The starting design is a 64-residue helical minibinder aimed at a hydrogenase from Burkholderiales (the target sequence may be just one domain of it). All the structures here are computed, and so is every verdict on whether a change strengthens, weakens or preserves binding; nothing was measured.

Target: MPCPAATDVQVRAHSLAARATVPDAFDTRLFAQLVAAREVRGELHWLGLDDTRLRALYARRFPGEPPPSLTMPPRETGFTLGLHRHLIAHRNPALSADDADDLARIIAHACLRPDHLWKDLGLAGREDVTQALQRYFPGLPERNTTHMRWKKFLAYDLAAARGEAPAPAPGCPGCEAYRGCFPQGSDIRRWA

Starting binder: MDFFRRLAGGGLSYPERLAMLLRLWPLEDALYEAMARAPYSDETREFFRRIERELDRALRALYQ

This is the structural model for those sequences.
Amino acid sequence: MPCPAATDVQVRAHSLAARATVPDAFDTRLFAQLVAAREVRGELHWLGLDDTRLRALYARRFPGEPPPSLTMPPRETGFTLGLHRHLIAHRNPALSADDADDLARIIAHACLRPDHLWKDLGLAGREDVTQALQRYFPGLPERNTTHMRWKKFLAYDLAAARGEAPAPAPGCPGCEAYRGCFPQGSDIRRWA
Amino acid sequence: MDFFRRLAGGGLSYPERLAMLLRLWPLEDALYEAMARAPYSDETREFFRRIERELDRALRALYQ
Repeated sequence: MPCPAATDVQVRAHSLAARATVPDAFDTRLFAQLVAAREVRGELHWLGLDDTRLRALYARRFPGEPPPSLTMPPRETGFTLGLHRHLIAHRNPALSADDADDLARIIAHACLRPDHLWKDLGLAGREDVTQALQRYFPGLPERNTTHMRWKKFLAYDLAAARGEAPAPAPGCPGCEAYRGCFPQGSDIRRWA
Repeated sequence: MDFFRRLAGGGLSYPERLAMLLRLWPLEDALYEAMARAPYSDETREFFRRIERELDRALRALYQ
């Protein structure tokens, strides 16, 4: 039996997706899941979108379904700004620029959180993240040749692009898997 | 001043909530920095996780 919170998310994501022109399209389902996972828990502020951007996303993807107003600004850090720009540098030009911009912000802010990236995005698993990255930021995920967890990879790839020493994403130290991702003394983990 | 009682009570104004967020966000960074430097022991990690849970609760309350 799915937990009540997971069932509520699925019901809300379906309701949002039904507002779109093509409810079953990959992009429709992706954004519906990303926003529903936060909306049902009153956590829309974790998406990293300010009120204006969140309203524009809902209007663009789920017409007639405005979100609740956000009363506090999103957190912005050098990391979130940097990762957002890094992702956008790889955006697929065949897709909506506004969708790519929103997704890049959502991913960058999820990297501030302490779980696996798919959990912090509210997705079903790692493969969902892989598909979203391959679609929206092609070429970038292909550099993950050692199959790092996505938060680690994104932080490392950003550092490499800036000529900086690799470091975990800000939330990684809080993850249960932190020790396995960042074993002390591993030269593989300290390159660049 | 009863900082924790006001935070838990939810009666803060917008400027008060924003001021508290601006203080708590750097504490969150410091927490993860400390966790990254700490020895890998279950006791040490559990200590920091308890602090993390309380900080997360405070942040969630401010976003309400």

The binder sits on the target through helices 2 and 3. Along helix 2, Tyr14, Arg17, Leu18, Leu21 and Trp25 cover the target loop from Thr71 to Arg75. Glu28 and Asp29 pair with target arginines, while Tyr32, Met35 and Ala36 lie against the region around target Pro173. Helix 3 supplies Arg45, Asp56, Arg60 and Tyr63. Each mutant is made from the running best and compared with it.

## Mutant 1: Gly9Ala + Glu28Gln + Tyr32Arg + Arg60Ala

Gly9, in helix 1, has no lasting target contact. Glu28 forms salt bridges with target Arg75 and Arg113, Tyr32 rests on target Pro114, Gly171, Pro173 and Gly174, and Arg60 pairs with target Glu43.

The prediction flags a possible loss of affinity, so the starting design stays. No reliable binding mode emerges. Removing an acid and adding an arginine near target Arg113 could be unfavorable, but no single change can be blamed.

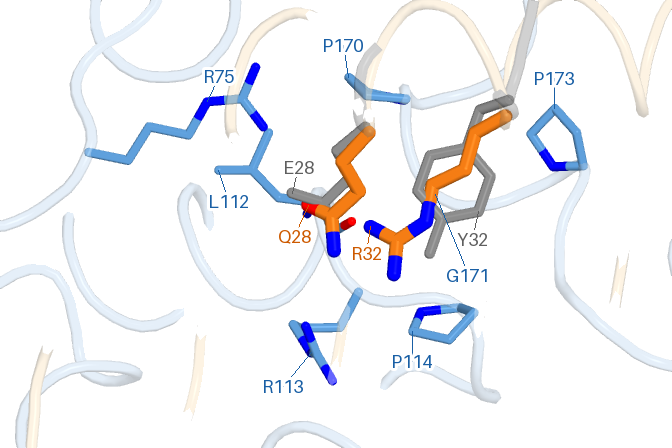
Tyr32Arg and Glu28Gln overlaid on the earlier pose near target Arg75, Arg113, Pro114 and Pro173, with old side chains gray, new ones orange and target residues blue. Throughout, dashed lines are the polar contacts of just the one model drawn; some don't hold up in repeat predictions, and the text doesn't count them.

## Mutant 2: Arg45Glu

Arg45, in helix 3, hydrogen-bonds to the backbone of target Pro173 and Cys175.

The predicted effect on binding is strongly negative, and the change is dropped. The model cannot place this mutant with confidence. Arginine can donate hydrogen bonds to backbone carbonyls and glutamate cannot, which probably matters here, as may the negative charge of nearby target Glu176.

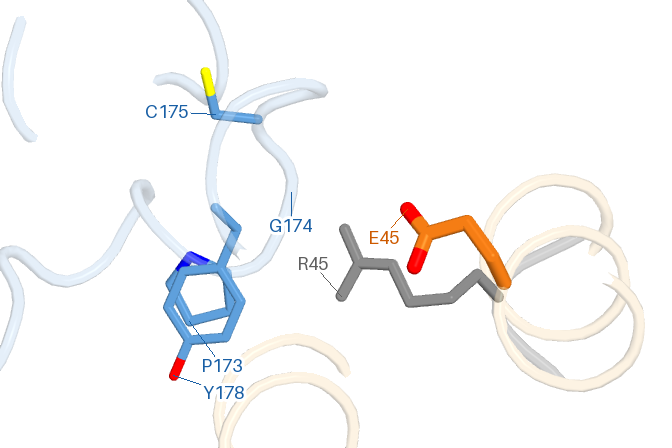
Arg45Glu overlaid on the earlier pose, with target Pro173, Gly174, Cys175 and Tyr178.

## Mutant 3: Asp56Val

Asp56, in helix 3, makes a salt bridge with target Arg113.

There is reason to expect that Asp56Val makes binding much weaker, so Asp56 stays. The docking becomes uncertain, plausibly because valine offers the arginine neither a countercharge nor a hydrogen-bond acceptor.

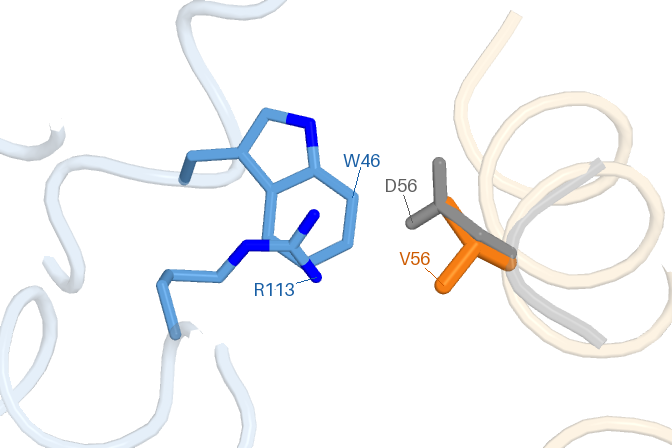
Asp56Val superimposed on the earlier pose beside target Trp46 and Arg113.

## Mutant 4: Leu55Ile

Leu55 is in helix 3 and makes no consistent contact with the target.

With Leu55Ile, the binder is predicted to bind more readily, and this becomes the running best. Ile55 makes no consistent contact either, so the interface does not explain the gain. The differently branched side chain might adjust the binder's own packing.

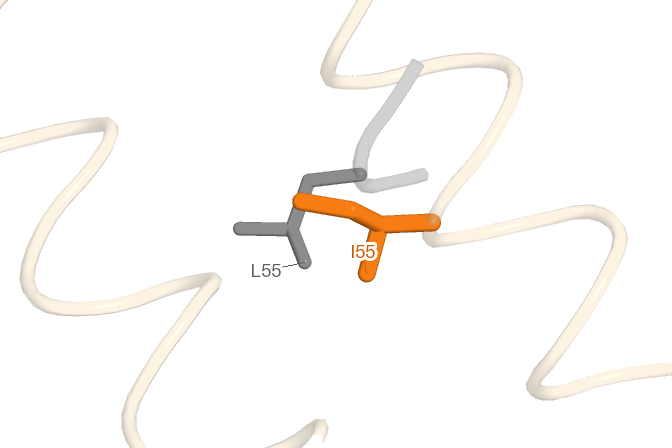
Leu55Ile, with no target residue close enough to draw.

## Mutant 5: Arg60Gln

In the running best, Arg60 of helix 3 pairs with target Glu43 and lies against target His45.

The Arg60Gln variant is expected to bind far less tightly and is set aside. It has no dependable pose. Glutamine gives up the charge pair, though one substitution cannot show whether the trouble is losing arginine or introducing glutamine.

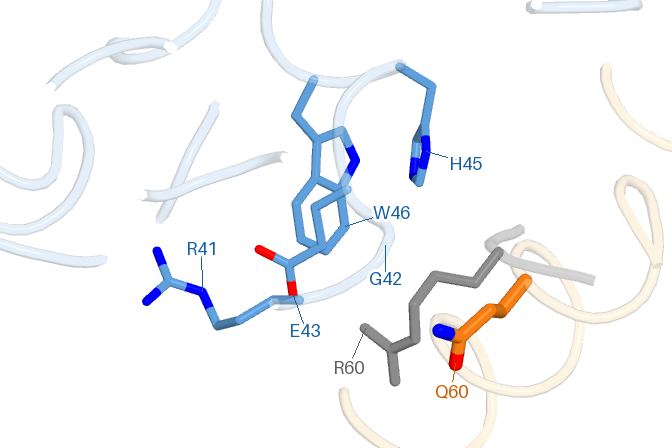
Arg60Gln overlaid on the earlier pose, with target Arg41, Gly42, Glu43, His45 and Trp46.

## Mutant 6: Glu33Gln

Glu33, in helix 2, rests against target Ile188.

Predicted affinity falls sharply with this change, and Glu33 is kept. The model no longer settles on a placement. Glutamine is nearly the same shape, so lost packing is a poor explanation; the missing negative charge near target Arg190 seems likelier.

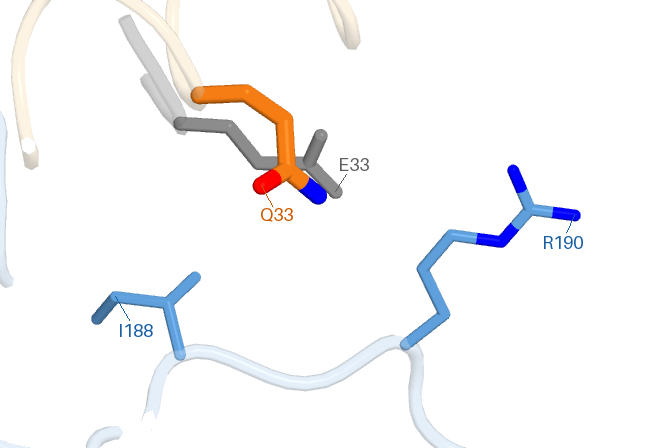
Glu33Gln superimposed on the earlier pose near target Ile188 and Arg190.

## Mutant 7: Tyr14Phe + Leu18Ile + Glu28Ala + Asp56Glu

Tyr14 and Leu18, early in helix 2, both touch target Met72. Glu28 and Asp56 both form salt bridges with target Arg113.

The computation flags a possible large loss of affinity, and the set is discarded. The binder docks differently: Phe14 and Ile18 lose regular contact, Ala28 only grazes target Arg75, and Glu56 hydrogen-bonds to target His45 and Trp46, also packing against the latter. Neither position 28 nor 56 now pairs with target Arg113, a plausible cause that this mutant cannot separate from the others.

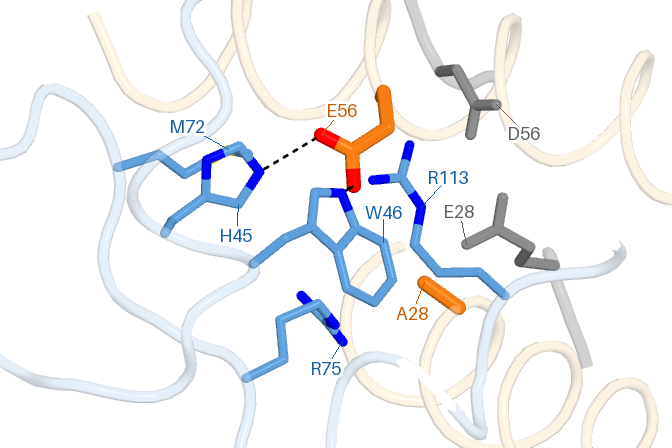
Asp56Glu and Glu28Ala, with target His45, Trp46, Met72, Arg75 and Arg113.

## Mutant 8: Glu33Val

This returns to Glu33 and its contact with target Ile188.

The computed effect on binding is strongly negative, leaving the running best unchanged. No trustworthy pose results. A hydrophobic valine might seem a good neighbor for isoleucine, but it shares glutamine's lack of charge, which strengthens the inference that this position needs an acid.

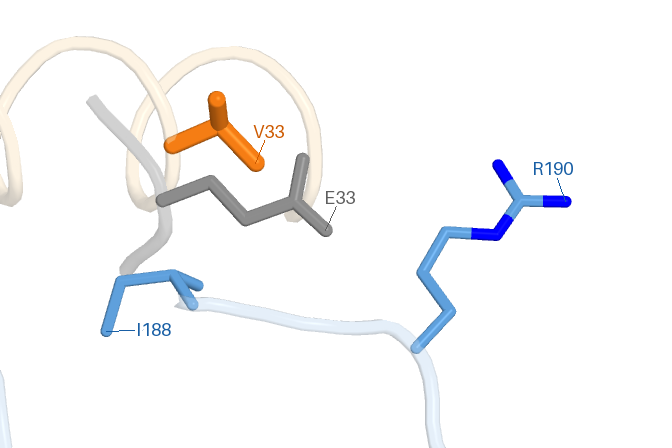
Glu33Val overlaid on the earlier pose beside target Ile188 and Arg190.

## Mutant 9: Tyr63Ala

Tyr63, at the end of helix 3, packs against target His45, Met72 and Pro73 and hydrogen-bonds to the Pro73 backbone.

Tyr63Ala can be expected to weaken binding greatly and is not kept. Ala63 still touches target His45 and makes a backbone hydrogen bond to target Thr71, but binder Tyr14, Arg17 and Leu18 all lose target Met72. New contacts from binder Leu21, Met35 and Glu52 to target prolines apparently do not compensate. The tyrosine ring probably helps hold the Met72 loop against helix 2.

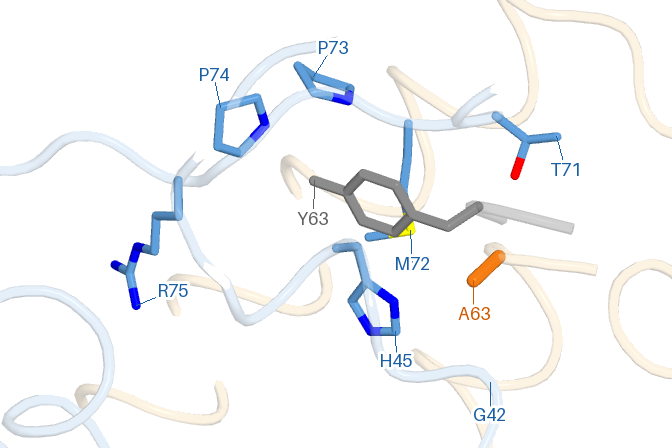
Tyr63Ala, with target His45 and the stretch from Thr71 to Arg75.

## Mutant 10: Leu62Glu

Leu62, late in helix 3, only brushes target Thr71 and Met72.

Carrying Leu62Glu, the binder is modelled as binding far less readily, so leucine stays. Its position on the target becomes uncertain. Such light contacts hardly explain this; a charge here may disturb the binder's own packing or the nonpolar surroundings of target Met72.

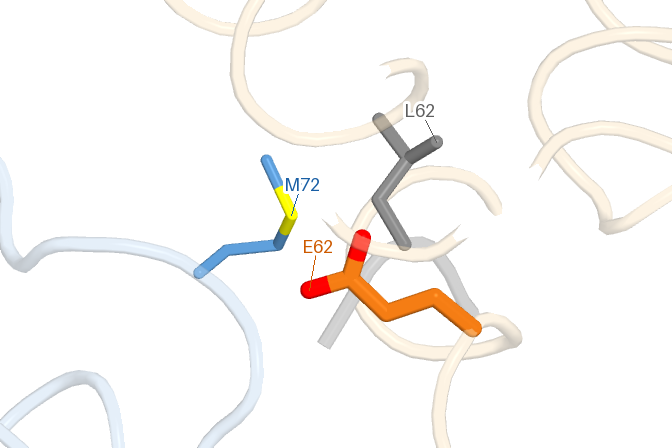
Leu62Glu superimposed on the earlier pose near target Met72.

## Mutant 11: Leu7Ile + Leu27Met + Glu46Arg + Arg60Ser

Leu7, Leu27 and Glu46, in helices 1, 2 and 3 respectively, have no persistent target contacts. Arg60 has its salt bridge to target Glu43 and its contact with target His45.

This variant is predicted to bind more tightly than the running best, and all four changes carry forward. Ile7, Met27 and Arg46 remain off the interface, and Ser60 only skims target Gly42 and His45. The contacts do not account for the gain, and no one change gets the credit. The bridge to target Glu43 is evidently dispensable in this setting, so its loss may not be the whole story for Arg60Gln.

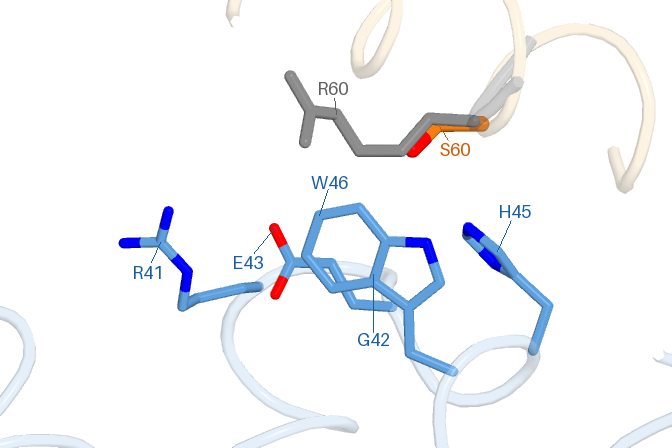
Arg60Ser, with target Arg41, Gly42, Glu43, His45 and Trp46.

## Mutant 12: Tyr32Trp

Tyr32, in helix 2, lies on target Pro114, Gly171, Pro173 and Gly174.

Modelled affinity holds roughly steady with tryptophan, and Tyr32 is retained. Trp32 keeps those contacts and reaches target Pro170, while binder Ala38 loses a backbone hydrogen bond to target Arg179. Proline and glycine surfaces suit flat rings, but a larger ring seems to bring no net benefit.

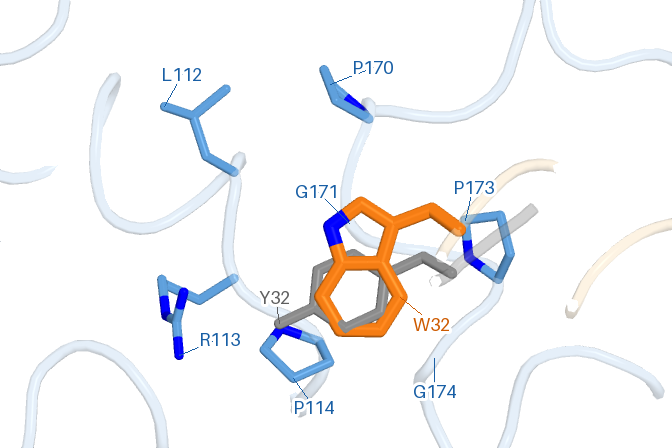
Tyr32Trp among target Pro114, Pro170, Gly171, Pro173 and Gly174.

## Mutant 13: Glu28Ala

Glu28, in helix 2, pairs with target Arg113, and here it is changed alone.

The prediction points to a possible large drop in affinity, so Glu28 stays. Ala28 has no stable target contact and the binder adopts a different pose. The acid probably helps set the orientation, and its removal could have been enough to undermine mutant 7.

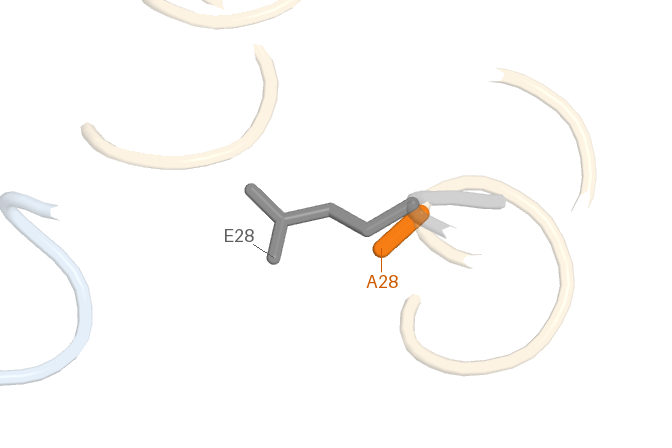
Glu28Ala with the old binder laid onto the new pose, where no target residue is close enough to draw.

## Mutant 14: Asp56Glu

Asp56, the helix 3 partner of target Arg113, is now also changed alone.

The predicted effect on binding is about neutral, and Asp56 remains. Glu56 keeps the salt bridge and adds packing and a hydrogen bond with target Trp46, but comes near the like charge of target Glu43. Binder Glu28 loses its bridge to target Arg113, and binder Arg45 loses contact with target Gly174 and Glu176. Gains and losses seem to cancel. Together with Asp56Val, this suggests that charge matters more here than length.

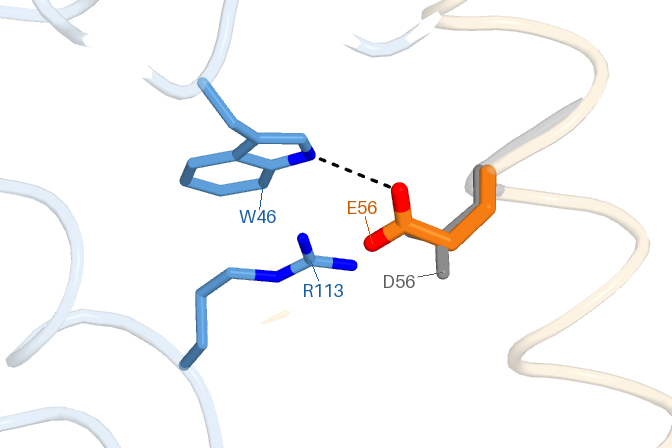
Asp56Glu with target Trp46 and Arg113.

## Mutant 15: Tyr32Phe

This revisits Tyr32 on its patch of target Pro114, Gly171, Pro173 and Gly174.

Binding is expected to be neither much stronger nor much weaker, so tyrosine stays. Phe32 keeps the patch except for Pro173. Binder Ser60 gains a hydrogen bond to target His45, and binder Ala38 loses its backbone bond to target Arg179. With all three aromatics faring alike, the ring appears to matter more than the hydroxyl.

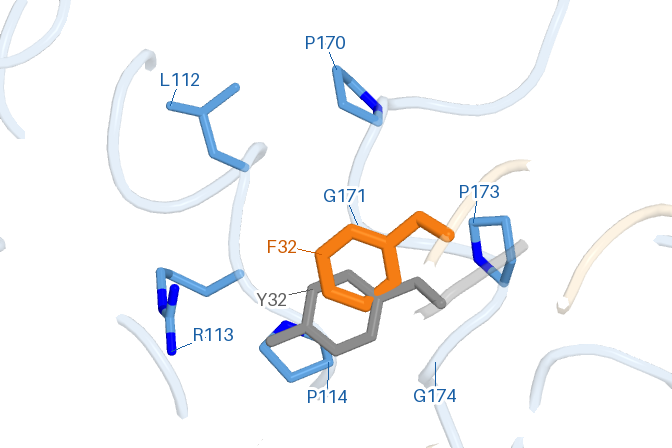
Tyr32Phe beside target Pro114, Gly171, Pro173 and Gly174.

## Mutant 16: Glu52His

Glu52, in helix 3, forms a salt bridge with target Arg113 in the running best.

With Glu52His, the binder is predicted to bind more readily, and it becomes the running best. His52 packs against target Pro114. Binder Glu33 gains contact with target Pro173 and Arg190, while binder Arg45 loses a hydrogen bond to the backbone of target Gly174. Since Glu28 and Asp56 already serve target Arg113, a ring against the proline may be worth more than another acid.

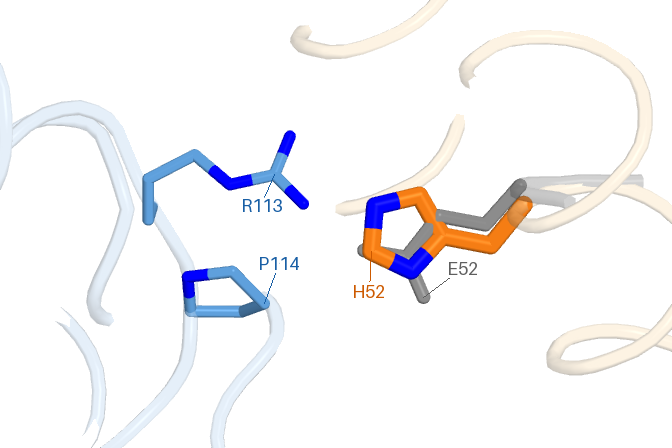
Glu52His with target Arg113 and Pro114.

## Mutant 17: Leu22Arg

Leu22, in helix 2, has no sustained contact with the target.

The Leu22Arg variant is computed to bind about as tightly as the running best and is not adopted. Arg22 also stays off the interface, which probably explains the tolerance. Binder Leu18 picks up a contact with target Pro73, to no evident advantage.

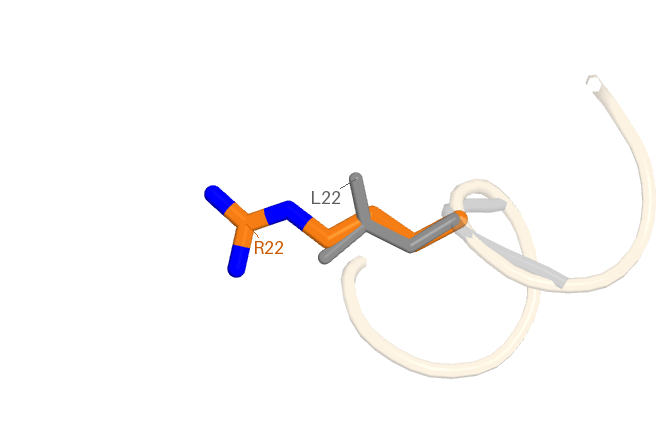
Leu22Arg, with no target residue near enough to show.

## The overall best design

The best design is mutant 16, which differs from the start by Leu7Ile + Leu27Met + Glu46Arg + Glu52His + Leu55Ile + Arg60Ser. It is predicted to bind far better than the starting design, and its modelled interface is confident.

Final binder: MDFFRRIAGGGLSYPERLAMLLRLWPMEDALYEAMARAPYSDETRRFFRRIHREIDRALSALYQ

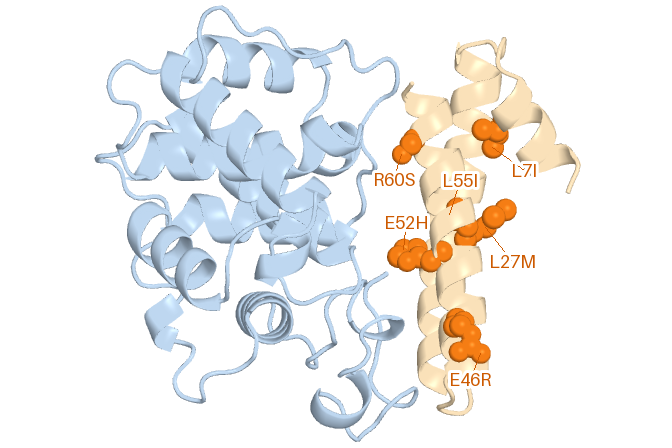
The whole final complex, with the target pale blue, the binder pale orange and the side chains that differ from the start as orange spheres.

## What this target wants

The predictions favor acids facing the target's arginines: Glu28 and Asp or Glu at 56 for target Arg113, and Glu33, which pairs with target Arg190 in the final model. Binder Asp29 also pairs with target Arg75, though it was never varied. At 45 they favor arginine, which ends up sharing target Glu176 with binder Arg49.

They also favor rings against the target's prolines: Tyr, Phe or Trp at 32, and His at 52. Tyr63 appears central at target His45, Met72 and Pro73, supported along that loop by binder Tyr14, Arg17, Leu18, Leu21 and Trp25. Serine at 60 is accommodated and finally hydrogen-bonds to target His45, although it was only tested with other changes. Ile55 helps without touching the target.

The changes to avoid, by these predictions, are removing the charge at 28, 33 or 56, reversing it at 45, cutting Tyr63 down to alanine, and placing glutamate at 62 or glutamine at 60.